The target was a bacterial molybdenum cofactor cytidylyltransferase.

Target sequence: MILAAGSSSRMGTPKQALRLHGGSLLRRTALAALDAGCAPVIVVTGANAEVSRGEIEGLDVVEAFNPAWEMGMGSSVRTGMEALDRVGPDVETAVLLVCDQPHVTADVVLGLIAAHVHAARPLTASAYGGAAGVPAVFSRALFGELRAIEGAAGAREVIRRHAASAHLVPFALGEVDVDTPEDFARVSAEAERGSGAGVRDG

Starting minibinder: MEEKVYKVKRNNLLRFFQELRKEDDDLILALAYAVKVGRKLPLGEEKTFEYGNFRIRVRKEEDGDYTLWARRL

Co-folded model of the target and the binder:
């Protein structure tokens, strides 16, 4: 499940379409989920949905439009869970991604999935910046809480509530997000300097 | 030691790991690493390496799925 419903108001342009190596932020995130072996892959759209739909064209993903995107991330998580219940009713686990973390790769997602299965806890979350966050893996036991999220905090509230019993996977680069033009300029500059060094995550 | 063979569809990895959990906790992590290696291979290519207590061989099949061999050392 990929959350891509935000308006990008501080960016001035749809961040879902901002381009780095390997495509737009949204397309890169969708490919990371697909290449990590996730299925079904649900992309929750909202603001700028037409732009987001263009970025995922040709990918084996399910678009779920959230008409209530202005109400915040909680409504987008609920929309994604509704789509999951429809297209994958027997799914036992859900991976939650956002498109503004440019360093989330298929290897990161694959490692998180494997750690989740190995630890056998209801929540496996990424650890960075002294906190637990996304990307995160939720077992079916937590799906009811994901369906019931209210307010703007989104899945972060569920993660925080269960953090003491969660399996935490270090992911220092998860702290890097793209929220402003300055953020994108910084990430783009780093990607160009490290293009050879960033080819393999190994 | 006995070598085990796994045929893995690239779009079904989570279920594959869930089934594998019943055998050996270290094998889950070893085969997850093997898939990471396999993702970077050209189609039809293979690589052999050691991970923890296992000798692993991974091949990326022509359709993009994986064949994994694992033997405990």

Every structure and outcome here came from computation, and none was measured.

## Design 1: positions 25, 35 and 36

We begin on the binder's second helix, with glutamine in place of Asp25, leucine in place of Val35 and aspartate in place of Lys36. Asp25 had grazed the target's His118, Val35 had rested on its Leu110, and Lys36 had lain against its Asp107 and Leu110.

This was a far poorer predicted binder than the starting design, which remained our reference, the best design so far. No reliable binding pose emerged. An aspartate beside target Asp107 may have been repelled, though any of the mutations could have contributed.

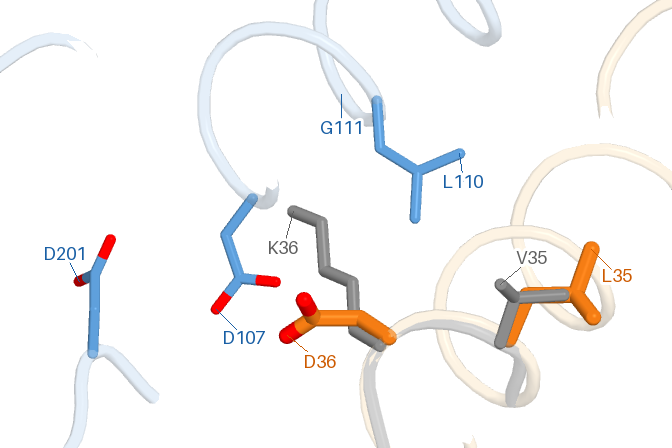
Aspartate in place of Lys36 and leucine in place of Val35, laid onto the earlier pose, with old side chains gray, new ones orange, and target Asp107, Leu110, Gly111 and Asp201 blue. These views use one predicted model apiece and draw its polar contacts as dashes; a bond that most other predictions lack is treated as absent in the text.

## Design 2: position 31

Next came methionine in place of Leu31, a second-helix residue with no steady contact with the target.

The modelled interface improved, and this design became the reference. Met31 made no steady contact either, so the contacts did not explain the gain.

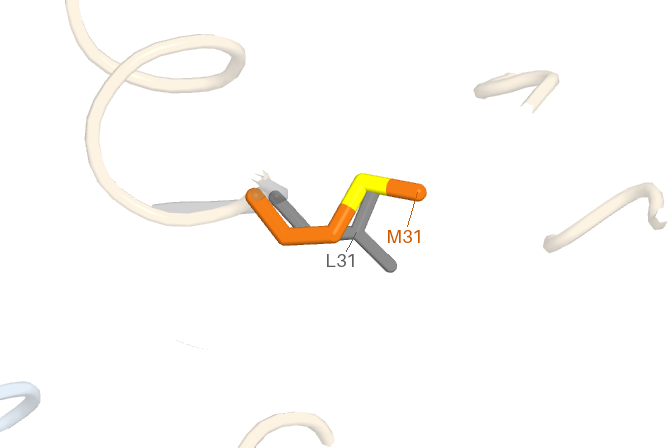
Methionine in place of Leu31, with no target residue near enough to draw.

## Design 3: positions 11, 17 and 28

This design carried histidine in place of Asn11, leucine in place of Phe17 and leucine in place of Ile28. Asn11, in a loop, had brushed target Gly37. Phe17, on the first helix, had nestled among target Leu110, Ile113, Ala114 and Val117, while Ile28, on the second, had met target Ala114, Val117 and His118.

The mutations were predicted to diminish binding sharply and were dropped. The binder could no longer be placed with confidence. A smaller side chain at 17 may have left that hydrophobic patch poorly covered, but its effect was not isolated.

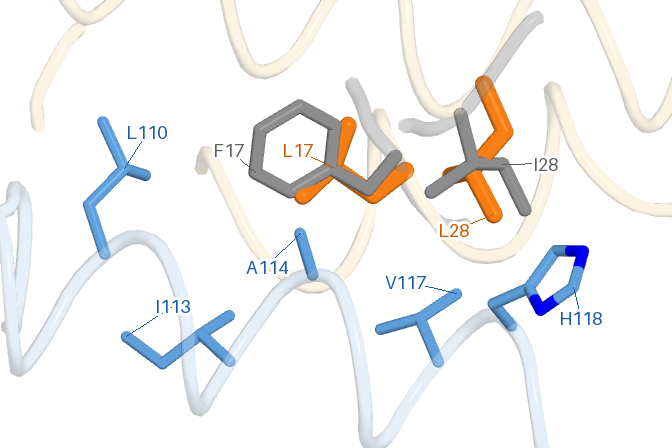
Leucines in place of Phe17 and Ile28, beside target Leu110, Ile113, Ala114, Val117 and His118.

## Design 4: position 17

Here the only mutation was tryptophan in place of Phe17, the ring covering target Leu110, Ile113, Ala114 and Val117.

The modelled interface deteriorated severely, so Phe17 stayed. There was no trustworthy pose to inspect. Tryptophan is also aromatic, but its fused rings were probably too bulky for the space against this target helix.

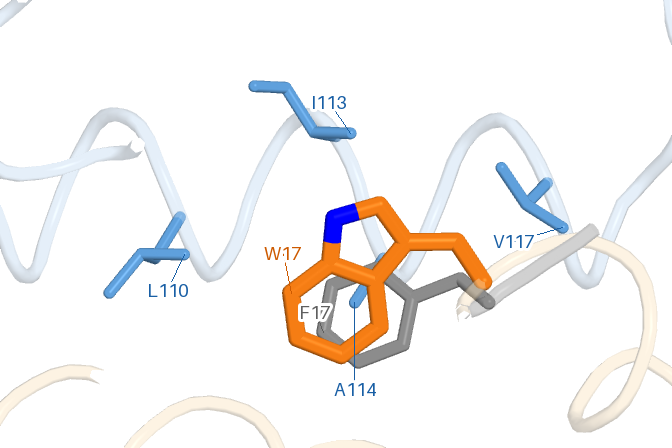
Tryptophan in place of Phe17, with target Leu110, Ile113, Ala114 and Val117.

## Design 5: position 18

One step along the first helix, the binder received glutamate in place of Gln18, which had leaned on target Val117.

Predicted binding was about the same, and the reference kept glutamine. Glu18 still met Val117 and added a hydrogen bond to target Thr93, while binder Arg21 reached target Ala120. A new hydrogen bond replaces bonds to water, which may be why it brought no clear benefit.

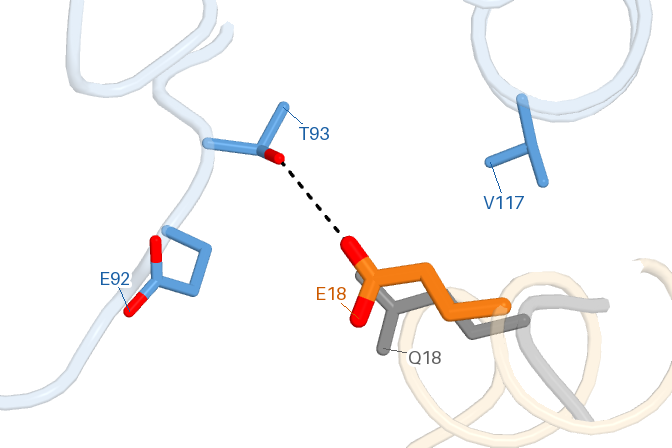
Glutamate in place of Gln18, near target Glu92, Thr93 and Val117.

## Design 6: positions 11 and 29

Histidine in place of Asn11 returned, now with tryptophan in place of Leu29. Asn11 had skimmed target Gly37, and Leu29, on the second helix, had sat against target Ala114 and His118.

The modelled interface held roughly level, and neither mutation was kept. His11 lightly touched target Gly37 and Ala39, and Trp29 added target Ala115 to the leucine's contacts. Binder Arg21 gained a hydrogen bond to the backbone of target His118, while binder Ile28 lost target Val117. Position 29 apparently had room for a large ring, with no evident reward.

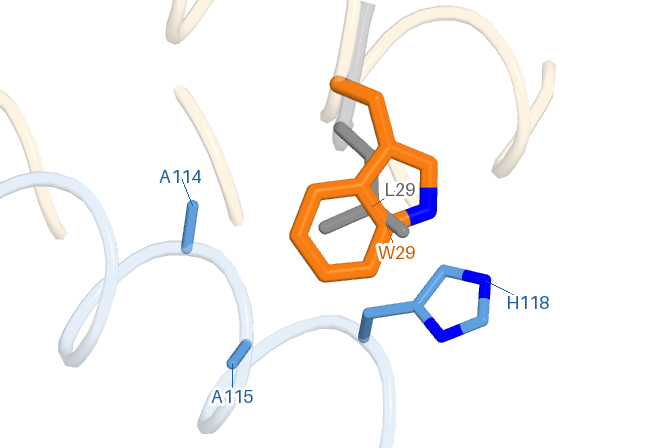
Tryptophan in place of Leu29, alongside target Ala114, Ala115 and His118.

## Design 7: positions 12, 17 and 36

Now consider glutamine in place of Asn12, methionine in place of Phe17 and leucine in place of Lys36. The loop residue Asn12 had just reached target Gly37, Phe17 had covered the hydrophobic patch around target Ala114, and Lys36 had met target Asp107 and Leu110.

The result was a much poorer predicted binder, and it was set aside. No dependable pose was found. Losing the phenylalanine ring was a plausible cause, although a nonpolar leucine beside target Asp107 could also have hurt.

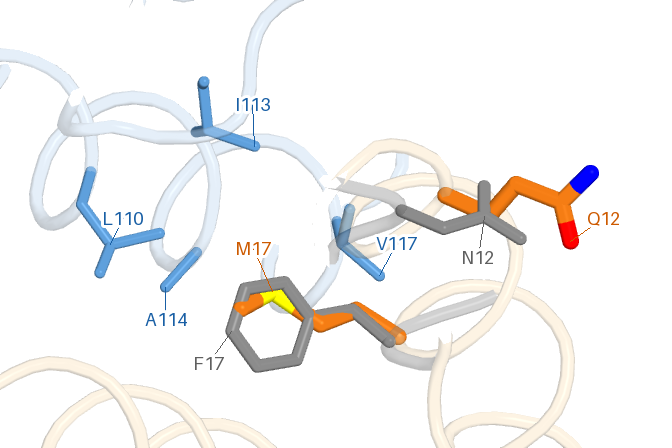
Methionine in place of Phe17 and glutamine in place of Asn12, with target Leu110, Ile113, Ala114 and Val117.

## Design 8: positions 13 and 36

This design paired tyrosine in place of Leu13 with glutamine in place of Lys36. From the first helix, Leu13 had made only glancing contact with target Ala36, Gly37 and Leu110. Lys36 had lain along target Asp107 and Leu110.

The pair was predicted to boost binding, and both joined the reference. Tyr13 settled against target Ala36 and Leu110. Binder Gln36 gave up Leu110 but stayed against target Asp107 and hydrogen-bonded to its backbone. The ring may have filled a loose corner while the amide fixed the helix in position, but their contributions could not be separated.

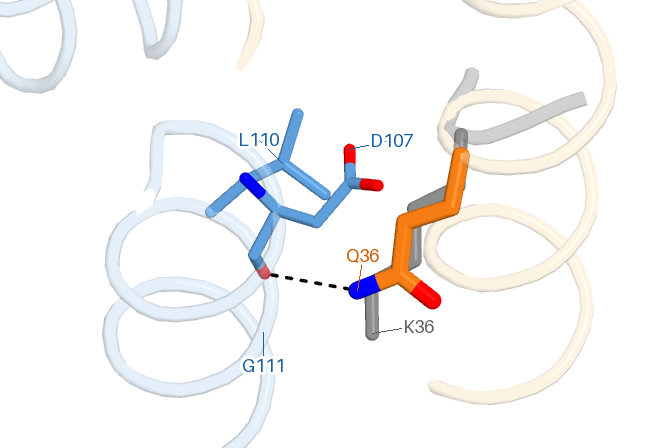
Glutamine in place of Lys36, next to target Asp107, Leu110 and Gly111.

## Design 9: position 39

Then came phenylalanine in place of Arg39, a second-helix residue that had formed a salt bridge with target Asp107.

This was a better predicted binder and became the reference. Phe39 lay against target Ala106, Asp107 and Leu110, and binder Lys40 lost its own salt bridge to Asp107. Exposed charge pairs are often worth little in water, so burying nonpolar surface probably more than repaid their loss.

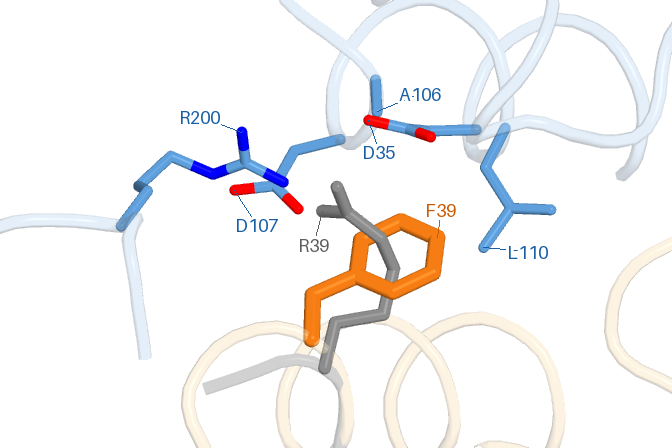
Phenylalanine in place of Arg39, among target Asp35, Ala106, Asp107, Leu110 and Arg200.

## Design 10: position 17

Tryptophan in place of Phe17 was tried on the updated reference, where the phenylalanine still contacted target Leu110, Ile113, Ala114 and Val117.

Once more the mutation was predicted to diminish binding greatly, and it was discarded. The binder had no convincing pose, suggesting that gains elsewhere could not offset a poor fit here.

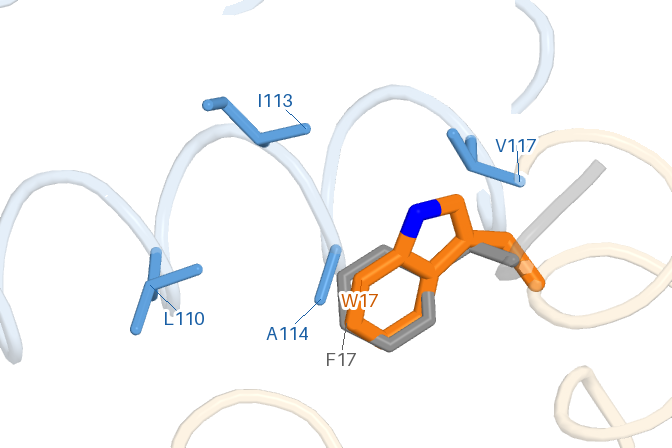
Tryptophan in place of Phe17, shown against target Leu110, Ile113, Ala114 and Val117.

## Design 11: positions 14, 25 and 40

The binder next received tyrosine in place of Leu14, proline in place of Asp25 and histidine in place of Lys40. Leu14, on the first helix, had rested on target Ile113. On the second, Asp25 had grazed target His118, and Lys40 had grazed target Asp107.

The modelled interface improved, and all three mutations were carried forward. Tyr14 spread across target Thr93, Ile113 and Val117 and hydrogen-bonded to target Glu92. Binder Gln18 left Val117 and also bonded to Glu92. His40 sat against target Asp107 with a hydrogen bond, while Pro25 remained peripheral. Tyrosine seemed suited to this border between nonpolar and charged surface, though no single mutation could be credited.

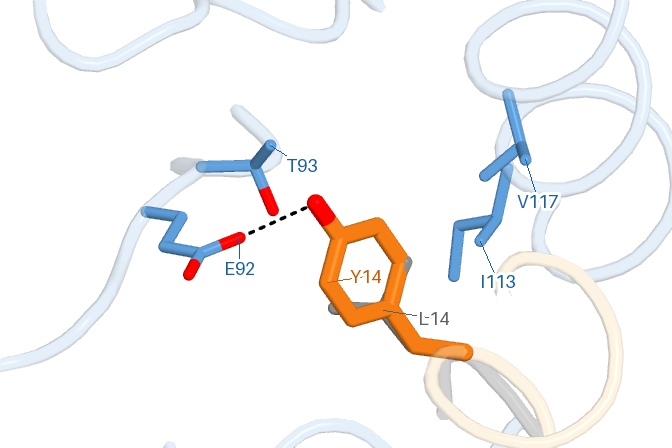
Tyrosine in place of Leu14, with target Glu92, Thr93, Ile113 and Val117.

## Design 12: positions 13, 14 and 39

Here we had leucine in place of Tyr13, methionine in place of Tyr14 and lysine in place of Phe39. Tyr13 had contacted target Ala36, Gly37 and Leu110. Tyr14 had spanned target Glu92, Thr93, Ile113 and Val117, and Phe39 had covered target Ala106, Asp107 and Leu110.

A far poorer predicted binder resulted, and the reference stood. Leu13 kept only Leu110, Met14 kept only Ile113, and Lys39 merely skimmed the surface. The hydrogen bonds from binder positions 14 and 18 to target Glu92 disappeared. Together, the rings had probably supplied a close fit that these side chains could not match.

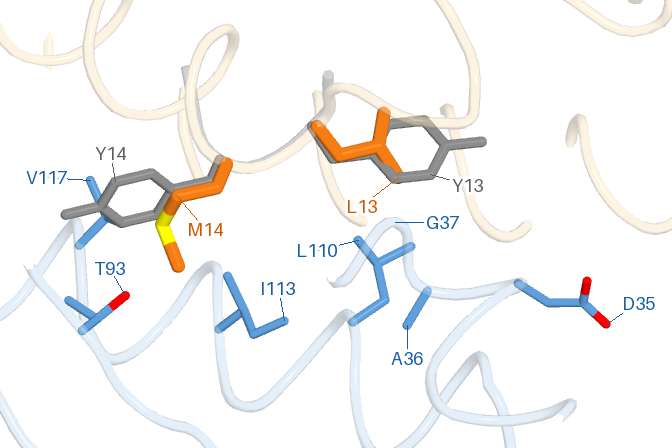
Methionine in place of Tyr14 and leucine in place of Tyr13, with target residues including Ala36, Gly37, Thr93, Leu110, Ile113 and Val117.

## Design 13: position 32

This design put leucine in place of Ala32, a second-helix residue that had lightly touched target Leu110 and Ala114.

The modelled interface deteriorated, so alanine stayed. Leu32 pressed against target Leu110, Gly111 and Ala114. Binder Gln18 regained target Val117, and binder Arg21 hydrogen-bonded to the backbone of target His118. However, the binder's Phe17, Ile28 and Leu29 lost target Ile113, Val117 and Ala114, respectively. The larger side chain probably acted as a wedge, gaining contacts at its neighbours' expense.

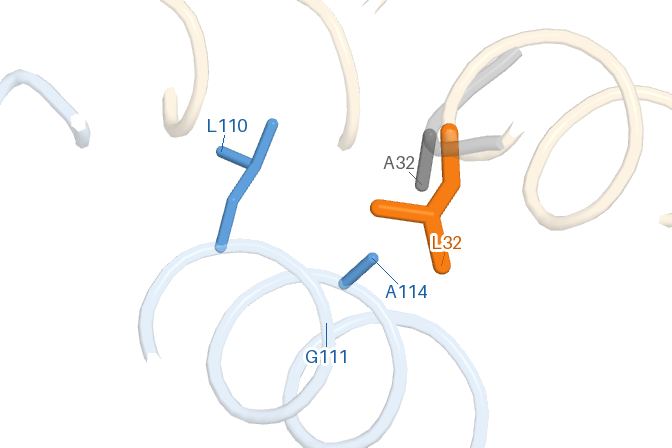
Leucine in place of Ala32, facing target Leu110, Gly111 and Ala114.

## Design 14: positions 13, 36 and 39

Now take tryptophan in place of Tyr13, histidine in place of Gln36 and tryptophan in place of Phe39. Tyr13 had met target Ala36, Gly37 and Leu110, Gln36 had bonded to the backbone of target Asp107, and Phe39 had lain over target Ala106, Asp107 and Leu110.

The combination was predicted to diminish binding steeply and was not adopted. Locally, little changed: Trp13 lost Gly37, His36 hydrogen-bonded to Asp107, and Trp39 kept the phenylalanine's partners. Farther away, binder Tyr14 and Gln18 lost their bonds to target Glu92, and binder Phe17 lost target Ile113. The added bulk may have shifted the first helix.

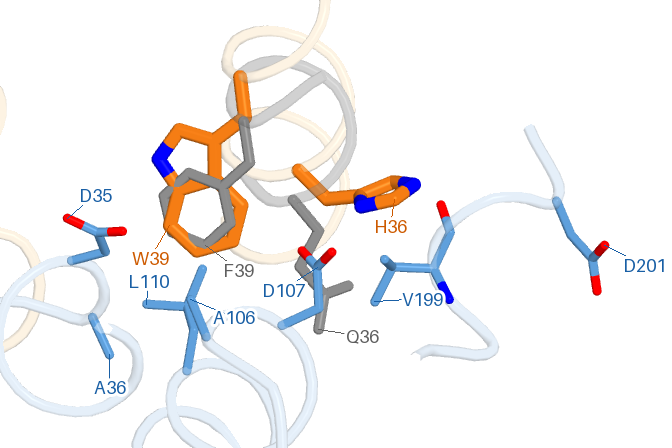
Tryptophan in place of Phe39 and histidine in place of Gln36, with target residues including Ala106, Asp107 and Leu110.

## Design 15: positions 10 and 21

This design combined leucine in place of Arg10 with threonine in place of Arg21. Arg10, in a loop, had brushed target Asp35 and Gly37, and Arg21, on the first helix, had leaned on target Val117.

It was a much poorer predicted binder, and both arginines were retained. No reliable pose emerged, a larger effect than those modest contacts explained. Attraction to acidic target residues may have mattered, or threonine may have weakened the helix.

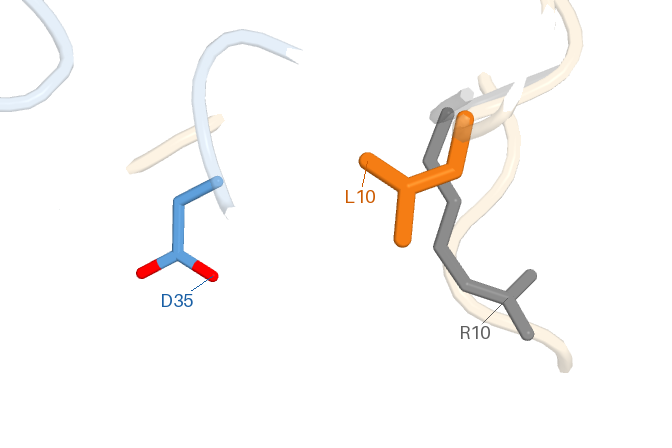
Leucine in place of Arg10, laid onto the earlier pose, near target Asp35.

## What the predictions favored

The best overall was design 11, a far better predicted binder than the start, with a confidently modelled interface. It carried the new residues Tyr13, Tyr14, Pro25, Met31, Gln36, Phe39 and His40.

Its sequence: MEEKVYKVKRNNYYRFFQELRKEDPDLILAMAYAVQVGFHLPLGEEKTFEYGNFRIRVRKEEDGDYTLWARRL

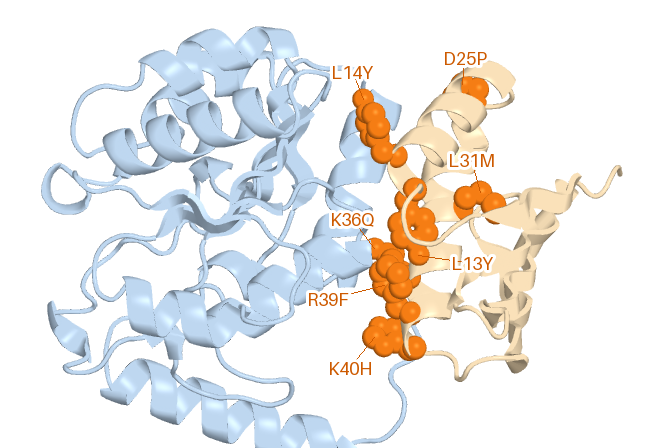
The whole final complex, with the target pale blue, the binder pale orange and side chains that differ from the start as orange spheres.

So what did this target want? The predictions favored close hydrophobic cover of its helix from Leu110 to His118. Binder Phe17 sat at the centre, supported by Ile28, Leu29 and Val35, with a small alanine at 32. Around that core, they favored phenylalanine at binder position 39 and, within combined mutations, tyrosines at 13 and 14. At the acidic edges, the best design offered hydrogen-bond donors: binder Tyr14 and Gln18 for target Glu92, and binder Gln36 and His40 for target Asp107.

The predictions argued against replacing the binder's Phe17 or enlarging its Ala32. With less certainty about the individual causes, they also disfavored aspartate at binder position 36, tryptophans at 13 and 39, stripping the rings from 13, 14 and 39, and removing Arg10 and Arg21 together. Extra contact tended to help predicted binding only when the core stayed in place.